Minibinder design against a DUF669 domain-containing protein

Target sequence: MVLLPKVFVPSEAETSSFDPIPAGWYEAEIIKSALKDTNDKQGKYISFVFRVLDGEHKSRQIFANLNIVNKSEIAVKIANGDLKAICKAVGLNEDEELEDTVDLHNIPMAIKVTVKAETAQWPAKNEIKGYKSLDDSPLD

Starting binder sequence: SLEEIKKEIIELVIKLKELREKLSEHKKENPSPVLSELEKSYMREYIVIGKELEKKFEELEEVMDRDSPFFRKAHRQAMRAINYVQRLERRLAQ

Predicted complex (target, then binder):
Amino acid sequence: MVLLPKVFVPSEAETSSFDPIPAGWYEAEIIKSALKDTNDKQGKYISFVFRVLDGEHKSRQIFANLNIVNKSEIAVKIANGDLKAICKAVGLNEDEELEDTVDLHNIPMAIKVTVKAETAQWPAKNEIKGYKSLDDSPLD
Amino acid sequence: SLEEIKKEIIELVIKLKELREKLSEHKKENPSPVLSELEKSYMREYIVIGKELEKKFEELEEVMDRDSPFFRKAHRQAMRAINYVQRLERRLAQ
Repeated sequence: MVLLPKVFVPSEAETSSFDPIPAGWYEAEIIKSALKDTNDKQGKYISFVFRVLDGEHKSRQIFANLNIVNKSEIAVKIANGDLKAICKAVGLNEDEELEDTVDLHNIPMAIKVTVKAETAQWPAKNEIKGYKSLDDSPLD
Repeated sequence: SLEEIKKEIIELVIKLKELREKLSEHKKENPSPVLSELEKSYMREYIVIGKELEKKFEELEEVMDRDSPFFRKAHRQAMRAINYVQRLERRLAQ
């Protein structure tokens, strides 16, 4: 017998708001990653979940999708550039191989967050437009 | 004392950075899928020192405000070291 810890009424549950956080630089870390197929099955992307680590938006999650296999060569170049920036931000040397995206998890970095404006089809959302390491020179 | 803990953390971080640079330089000069005995020696040393840093950081947690700049930087360095120790342990097990 499995009991919920309290009575759950779906219609009474508070819907969380995922309004975008303001554009800016945030301290964040990757908490989850997965390799996924595109909807048309012709490409692949890495789905990253970033969690903001401090400030008034602490614990907010922001997604980034890197199209590492795509018919657009430009999309692949952008994805590879972003992945390179993430690797650098977590401390991989440029000549180190990335064997598993789990090696990128749980290491704080700076992410540049922007707000993509609302469209007729989609609400406004956050995007990540840059990744860099935090400055930790031998602890000052 | 707090100042002794901070000094030890700084020394451990410097040593870890030096070892990681040595591993990177060795790989550049000797690209090979097979680990050399020198590489294994650096990796084992990194693992020992990385675990020392984690332990010293736990001591820091008991005595320093987690919102202080030094604490936050030490935390990030400890997380980087733990991540790399785990990667080195996997490579040495192969």

All structures and effects on binding described here came from computational predictions, not from measurements.

1. The first candidate was I14V, made on the starting design, which served as the initial baseline. Ile14, in the binder's first helix, only grazed target Pro138. The change was predicted to leave binding about the same, and the baseline was kept. The shorter valine had no consistent contact with the target, which suggested that the touch on Pro138 had contributed little.

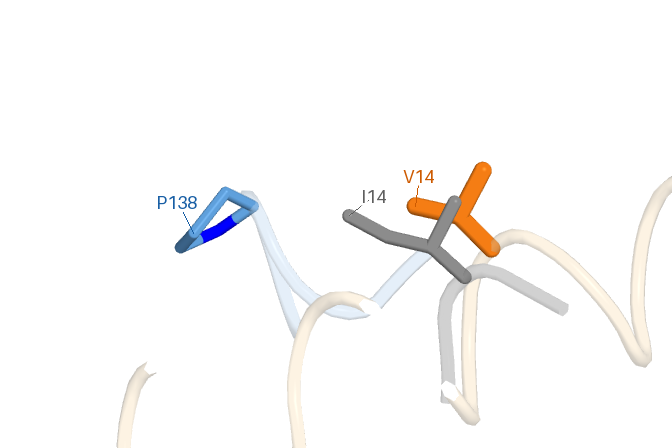
I14V beside target Pro138, with the old side chain in gray, the new one in orange and target residues in blue. Here and below, any dashes link polar atoms that lie close in one sampled model; the text counts only contacts that most of the models share.

2. K73N/A74S altered neighboring positions in the binder's third helix. Lys73 lay against target Asp136 and Leu139 and formed a salt bridge with Asp140, while Ala74 just brushed Leu139. Predicted binding was essentially unchanged, and the pair was not adopted. Asn73 made only glancing contacts along target Asp135 to Pro138, Ser74 made no lasting ones, and binder Arg76 lost its salt bridge to target Glu27. Neither salt bridge appeared essential.

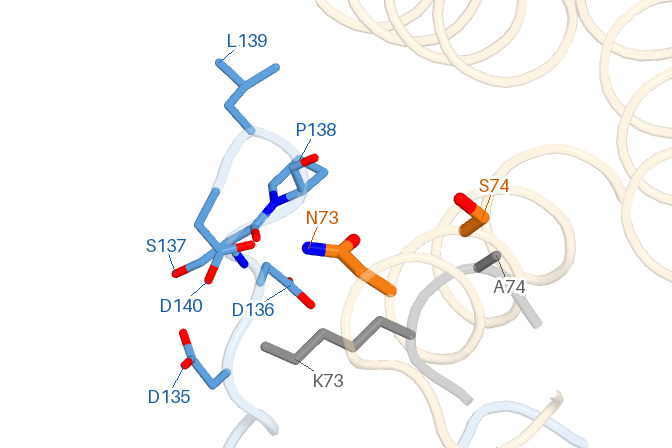
K73N/A74S and the target stretch from Asp135 to Asp140.

3. S24Y put an aromatic ring in the first helix, where binder Ser24 had a hydrogen bond to target Asn93. No appreciable effect on binding was predicted, so the baseline stood. Tyrosine rested against Asn93 without the hydrogen bond, and binder Lys28 lost contact with target Asp95. The site apparently had room for a large neutral side chain but gained nothing from it.

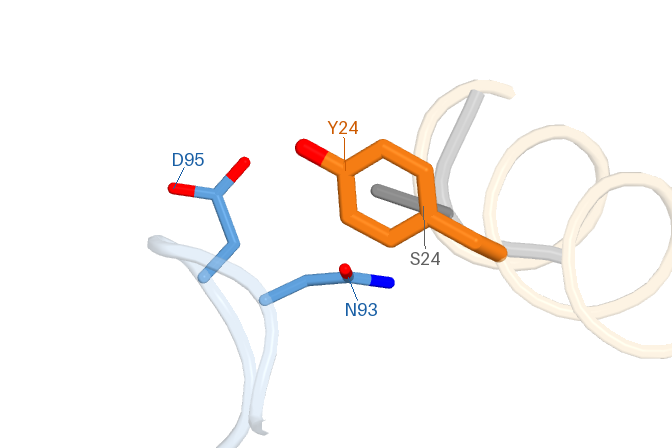
S24Y with target Asn93 and Asp95.

4. R72N replaced a third-helix arginine that formed salt bridges with target Glu27 and Asp54. This was predicted to weaken binding and was dropped. The complex could not be modelled with confidence, leaving no new contacts to interpret. Asparagine is short and uncharged, so it probably could not stand in for an arginine that served two carboxylates at once.

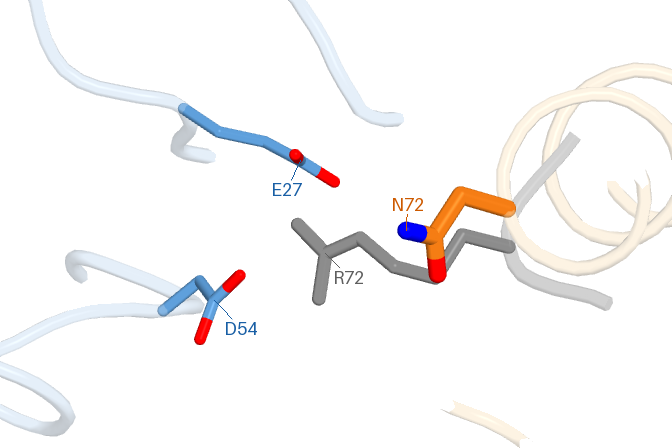
R72N with target Glu27 and Asp54.

5. F70A/N83E changed two well-separated sites on the third helix. Binder Phe70 leaned on target Leu139, and binder Asn83 hydrogen-bonded to the backbone of target Asp103 while touching Ile107. Binding was predicted to weaken, and neither change was kept. No reliable arrangement of the two proteins emerged. Alanine would remove most of a hydrophobic contact, and glutamate would bring negative charge near Asp103 while giving up a hydrogen-bond donor. Either could have been responsible.

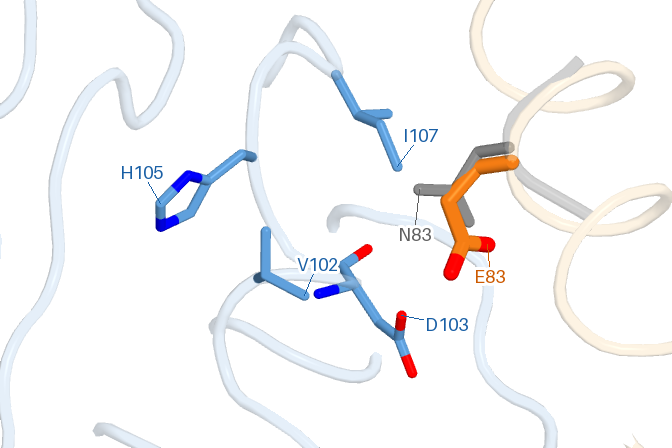
N83E with target Val102, Asp103, His105 and Ile107.

6. K28Y exchanged a first-helix lysine that lay against target Asp95 for tyrosine. The candidate was set aside because it was predicted to weaken binding, and its placement on the target was uncertain. The contact alone did not explain this, since candidate 3 had lost it without harm. The lysine's positive charge may have helped near this acidic target loop even without direct contact.

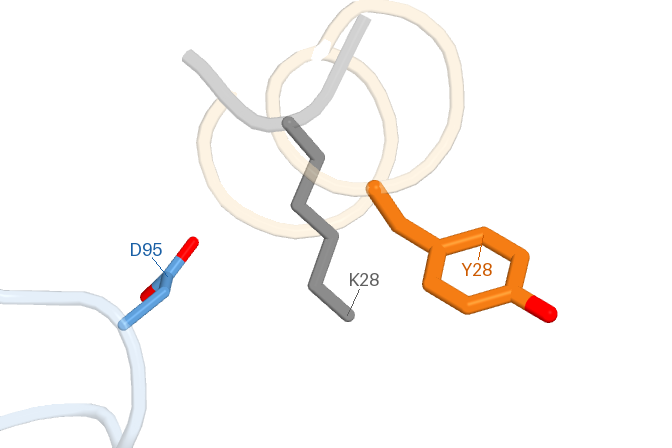
K28Y with target Asp95.

7. R72I/Q77R removed one arginine from the third helix and added another. Binder Arg72 bridged target Glu27 and Asp54, and binder Gln77 touched target Asp136. Together the changes were predicted to weaken binding, and the baseline remained. There was no dependable model of the complex. Given candidate 4, the loss of Arg72 was the likely cause, and a positive charge elsewhere did not appear to replace it. The separate effect of Q77R was unknown.

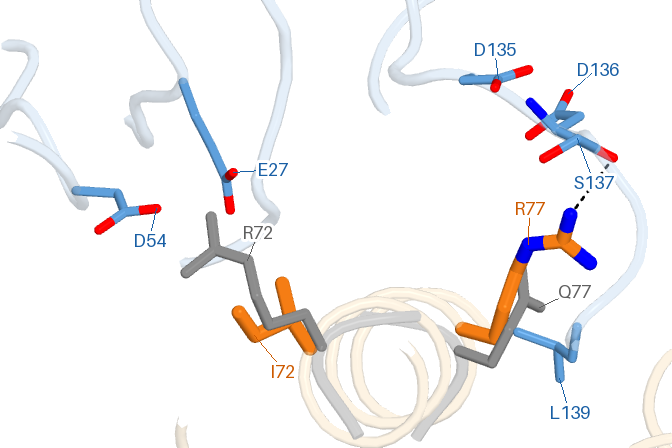
R72I/Q77R with target Glu27, Asp54, Asp135, Asp136, Ser137 and Leu139.

8. R90H was made near the end of the third helix, where binder Arg90 formed a salt bridge with target Asp103. The prediction was for weaker binding, and the change was discarded. No well-defined complex was obtained. Histidine is shorter than arginine and mostly uncharged at neutral pH, so it was probably a poor partner for the aspartate.

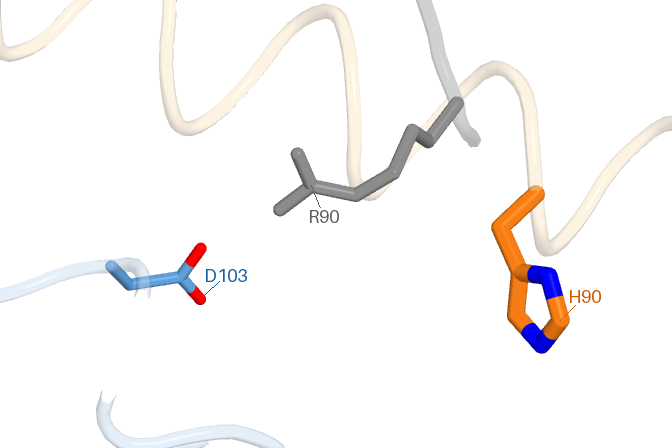
R90H with target Asp103.

9. R87M/Q94R involved binder Arg87, which rested on target Asp103 from the third helix, and the C-terminal Gln94, which had no stable target contact. The pair was predicted to strengthen binding and became the baseline. Met87 kept the contact with Asp103, and Arg94 formed a salt bridge with target Glu99. Binder Lys73 gained a hydrogen bond to target Ser137, binder Arg80 met target Val90, and binder Arg76 lost its bridge to target Glu27. Moving a positive charge to a position where it found a partner plausibly helped, although neither change was tested alone.

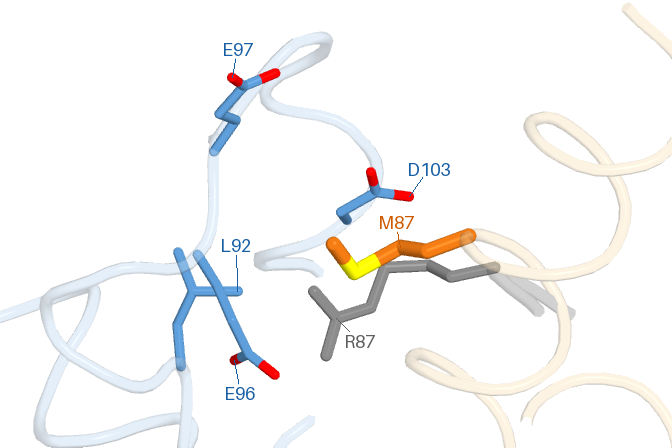
R87M with target Leu92, Glu96, Glu97 and Asp103.

10. M79Q put a polar side chain of similar length in the middle of the third helix, where binder Met79 touched target Ile107. Binding was predicted to strengthen, and the change joined R87M/Q94R in the baseline. Gln79 lay against both Asn106 and Ile107 of the target, and binder Arg91 gained a salt bridge to target Glu99. An amide may have suited the polar Asn106 better than methionine did, though no hydrogen bond between them was seen.

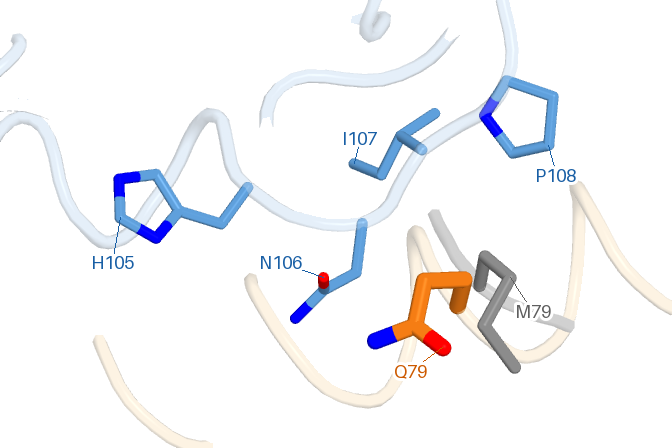
M79Q with the target stretch from His105 to Pro108.

11. R20L/S24G changed two first-helix residues. Binder Arg20 formed a salt bridge with target Glu96 and a hydrogen bond to the backbone of Gly91. Binder Ser24, in this baseline, hydrogen-bonded to target Asp95. The pair was predicted to weaken binding greatly and was not kept. Leu20 made only a backbone hydrogen bond to target Asn93, and Gly24 scarcely reached Asn93 and Asp95. Contacts shifted elsewhere too, with binder Tyr84 meeting target Leu92 and Glu96. The lost polar side-chain contacts were the likely cost, and glycine may also have loosened the helix.

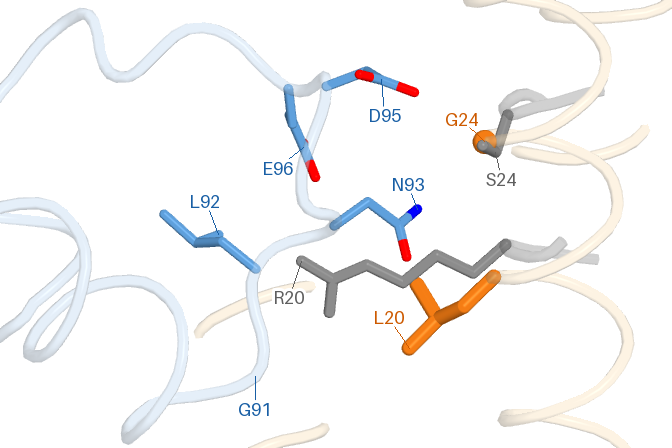
R20L/S24G with target Gly91, Leu92, Asn93, Asp95 and Glu96.

12. S24E placed a carboxylate where binder Ser24 hydrogen-bonded to target Asp95. Much weaker binding was predicted, so serine stayed. Glu24 lay against target Asn93 and hydrogen-bonded to it instead, while binder Arg91 lost its bridge to target Glu99. Because the bulkier tyrosine had been tolerated on the starting design, repulsion from target Asp95 and Glu96 seemed a better explanation than size.

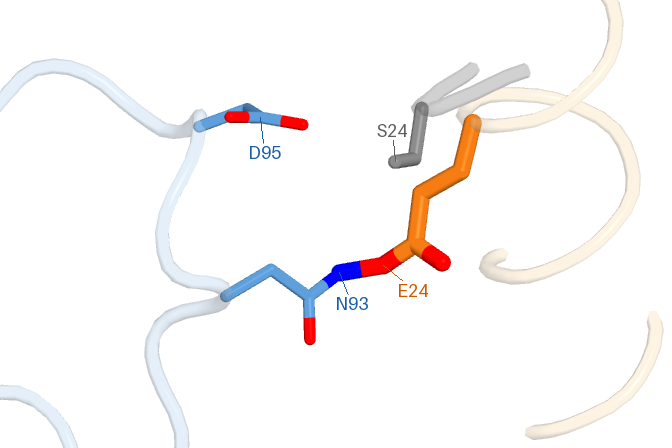
S24E with target Asn93 and Asp95.

13. R90L substituted a hydrophobic residue for the binder arginine paired with target Asp103. It was predicted to weaken binding severely and was rejected. The binder could not be placed on the target with any certainty. Histidine and leucine had now both fared poorly here, which pointed to a need for a long, positively charged side chain.

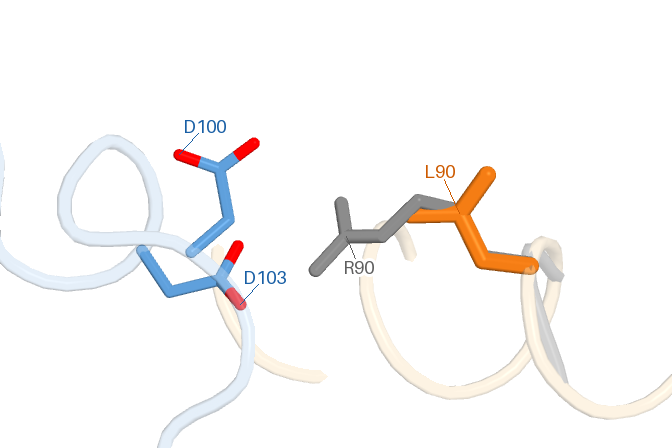
R90L overlaid on the baseline's pose, with target Asp100 and Asp103.

14. I10Y enlarged a first-helix residue that sat against target Leu139. Predicted binding hardly moved, and the baseline was retained. Tyr10 preserved the contact. Binder Lys73 shifted from target Ser137 and Leu139 to Asp136, binder Gln77 gained a hydrogen bond to Asp136, and the bridge from binder Arg91 to target Glu99 disappeared. The ring seemed to serve Leu139 about as well as isoleucine had.

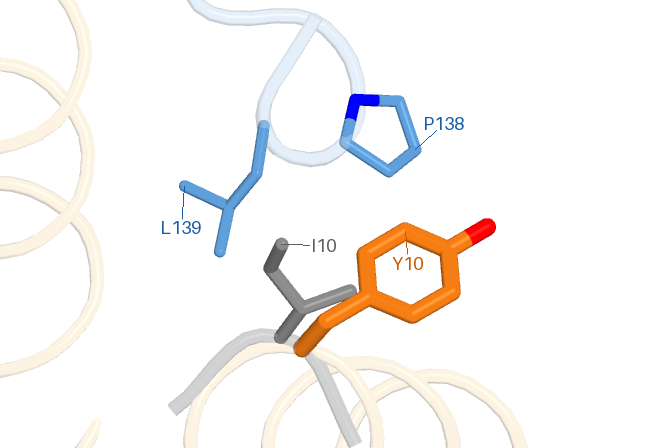
I10Y with target Pro138 and Leu139.

15. F70R introduced a charge where binder Phe70 contacted target Leu139 and Asp140. The change was predicted to weaken binding markedly and was not carried forward. Arg70 formed a salt bridge with Asp140 but no longer touched Leu139. That leucine gained contacts with binder Ile9 and Ala74 and lost one with binder Val13. The new ion pair, at the target's probably exposed terminus, seemed a poor trade for an aromatic ring against Leu139, a reading that also fitted candidate 5.

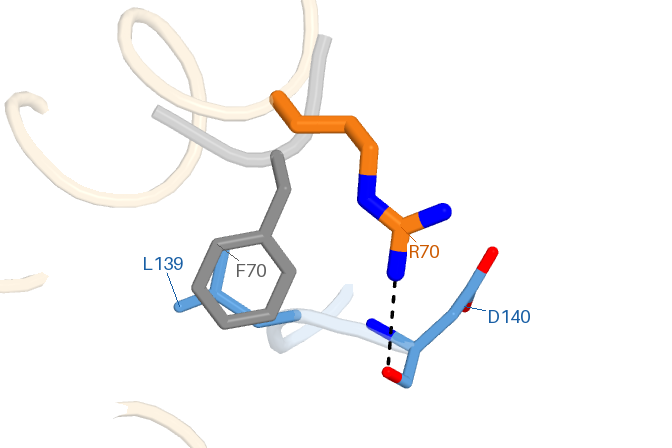
F70R with target Leu139 and Asp140.

16. R20L/R91L replaced two binder arginines with leucine. Arg20 engaged target Glu96 and the Gly91 backbone from the first helix, and Arg91 paired with target Glu99 from the third. A large weakening of binding was predicted, and the baseline held. No trustworthy complex was produced. Both candidates containing R20L had done badly, which cast suspicion on that change without isolating it.

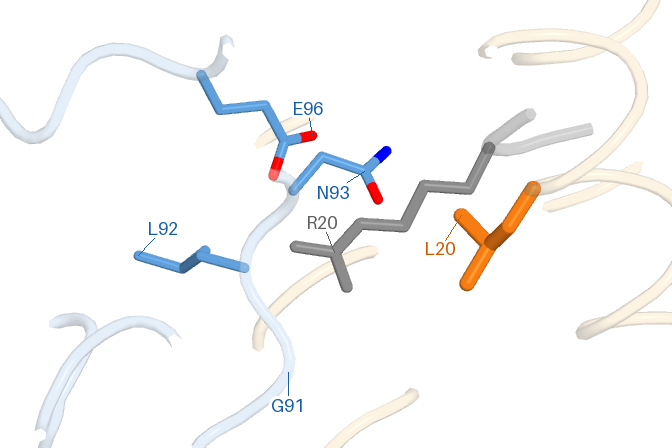
R20L with target Gly91, Leu92, Asn93 and Glu96.

17. I10V/R91G shortened binder Ile10, which touched target Leu139, and removed the side chain of binder Arg91, which bridged to target Glu99. The candidate was predicted to bind about as well as the baseline and did not replace it. Val10 still reached Leu139, while the new glycine had no persistent target contact. The Arg91 salt bridge therefore looked dispensable, perhaps because binder Arg94 could also pair with Glu99. This made R20L the likelier source of the loss in candidate 16.

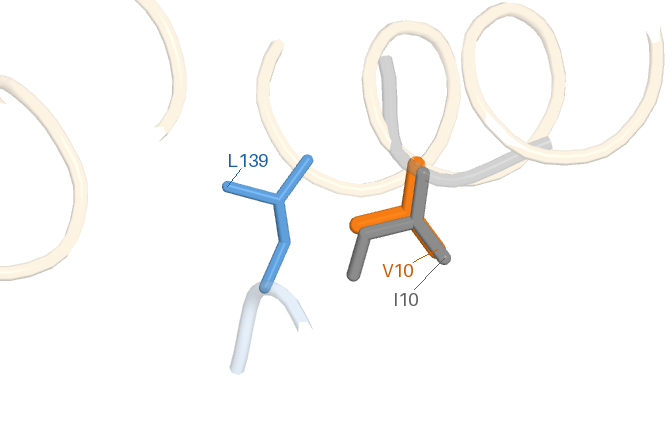
I10V with target Leu139.

18. R80A truncated a third-helix arginine that hydrogen-bonded to the backbone of target Val90 and lay against Val90 and Ile107. It was predicted to weaken binding sharply and was dropped. Ala80 made only faint contact with Ile107. A methyl group could neither supply the hydrogen bond nor cover these hydrophobic residues, which probably accounted for the result.

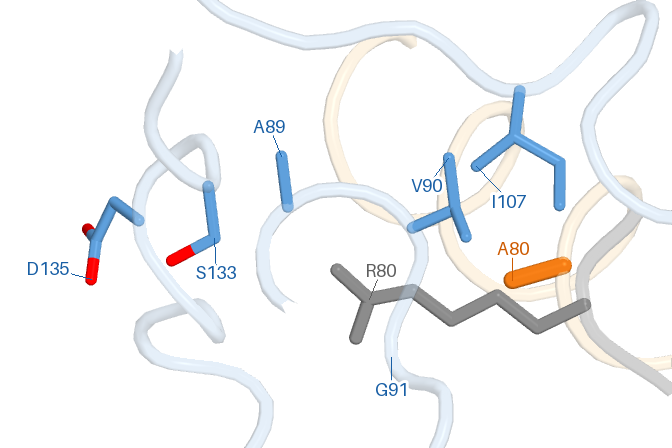
R80A with target Ala89, Val90, Gly91, Ile107, Ser133 and Asp135.

19. R80Q put a neutral amide in place of the same binder arginine, with its hydrogen bond to the target Val90 backbone and its contacts with Val90 and Ile107. This was predicted to strengthen binding and was adopted. Gln80 retained the hydrogen bond and the Ile107 contact. Binder Lys73 and Arg76 gained hydrogen bonds to the backbones of target Ser137 and Ala89, respectively, and binder Ala74 met target Leu139, while binder Arg91 lost its salt bridge. Taken with R80A, this suggested that the site needed reach and a hydrogen-bond donor more than charge. The smaller glutamine may also have let the helix settle more snugly.

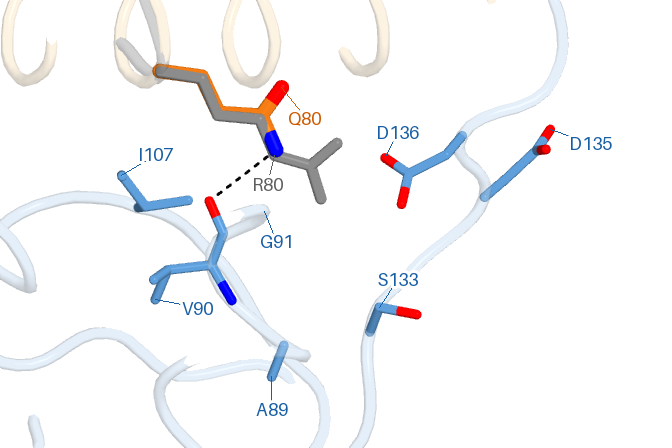
R80Q with target Ala89, Val90, Gly91, Ile107, Ser133, Asp135 and Asp136.

Candidate 19 was the best design overall, carrying M79Q/R80Q/R87M/Q94R relative to the start. It was predicted to bind far more strongly than the starting design, and its interface was modelled with confidence.

Final binder sequence: SLEEIKKEIIELVIKLKELREKLSEHKKENPSPVLSELEKSYMREYIVIGKELEKKFEELEEVMDRDSPFFRKAHRQAQQAINYVQMLERRLAR

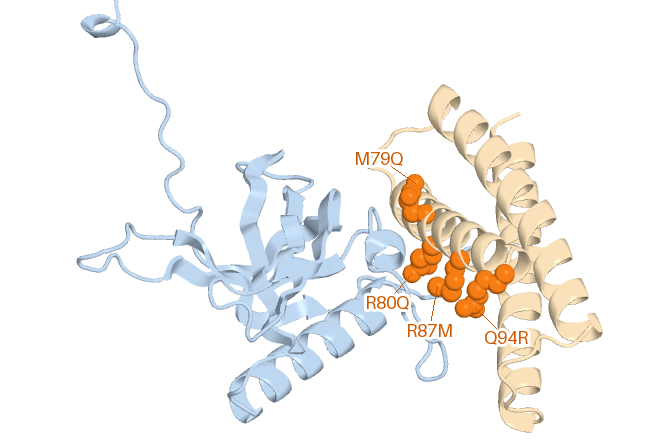
The whole final complex, with the target in pale blue, the binder in pale orange and the side chains that differ from the start as orange spheres.

The predictions favored a binder whose third helix carried most of the interface, with positive charges placed against particular target carboxylates. The clearest cases were binder Arg72 with target Glu27 and Asp54, and binder Arg90 with target Asp103. Binder Arg20, facing target Glu96, probably mattered too, and binder Lys28 was worth keeping over tyrosine. Binder Arg94, facing target Glu99, was favored together with Met87. Binder Arg76 paired with target Asp136 throughout the comparison of starting and final designs, but was never varied.

Around target Val90 and Asp103 to Ile107, the predictions favored neutral amides. Binder Gln79 lay against target Asn106 and Ile107, while binder Gln80 and Asn83 hydrogen-bonded to the target backbone, although Asn83 was never changed alone. At target Leu139 they favored hydrophobic cover, above all from binder Phe70. Binder position 10 accepted isoleucine, valine or tyrosine, and positions 14, 73, 74 and 91 also tolerated change.

The changes to avoid, by these predictions, were removing the arginine at binder position 72 or 90, and probably at 20, placing an acid at position 24, and cutting position 80 back to alanine. Trading Phe70 for arginine was also disfavored, even though it created a salt bridge with this acidic target.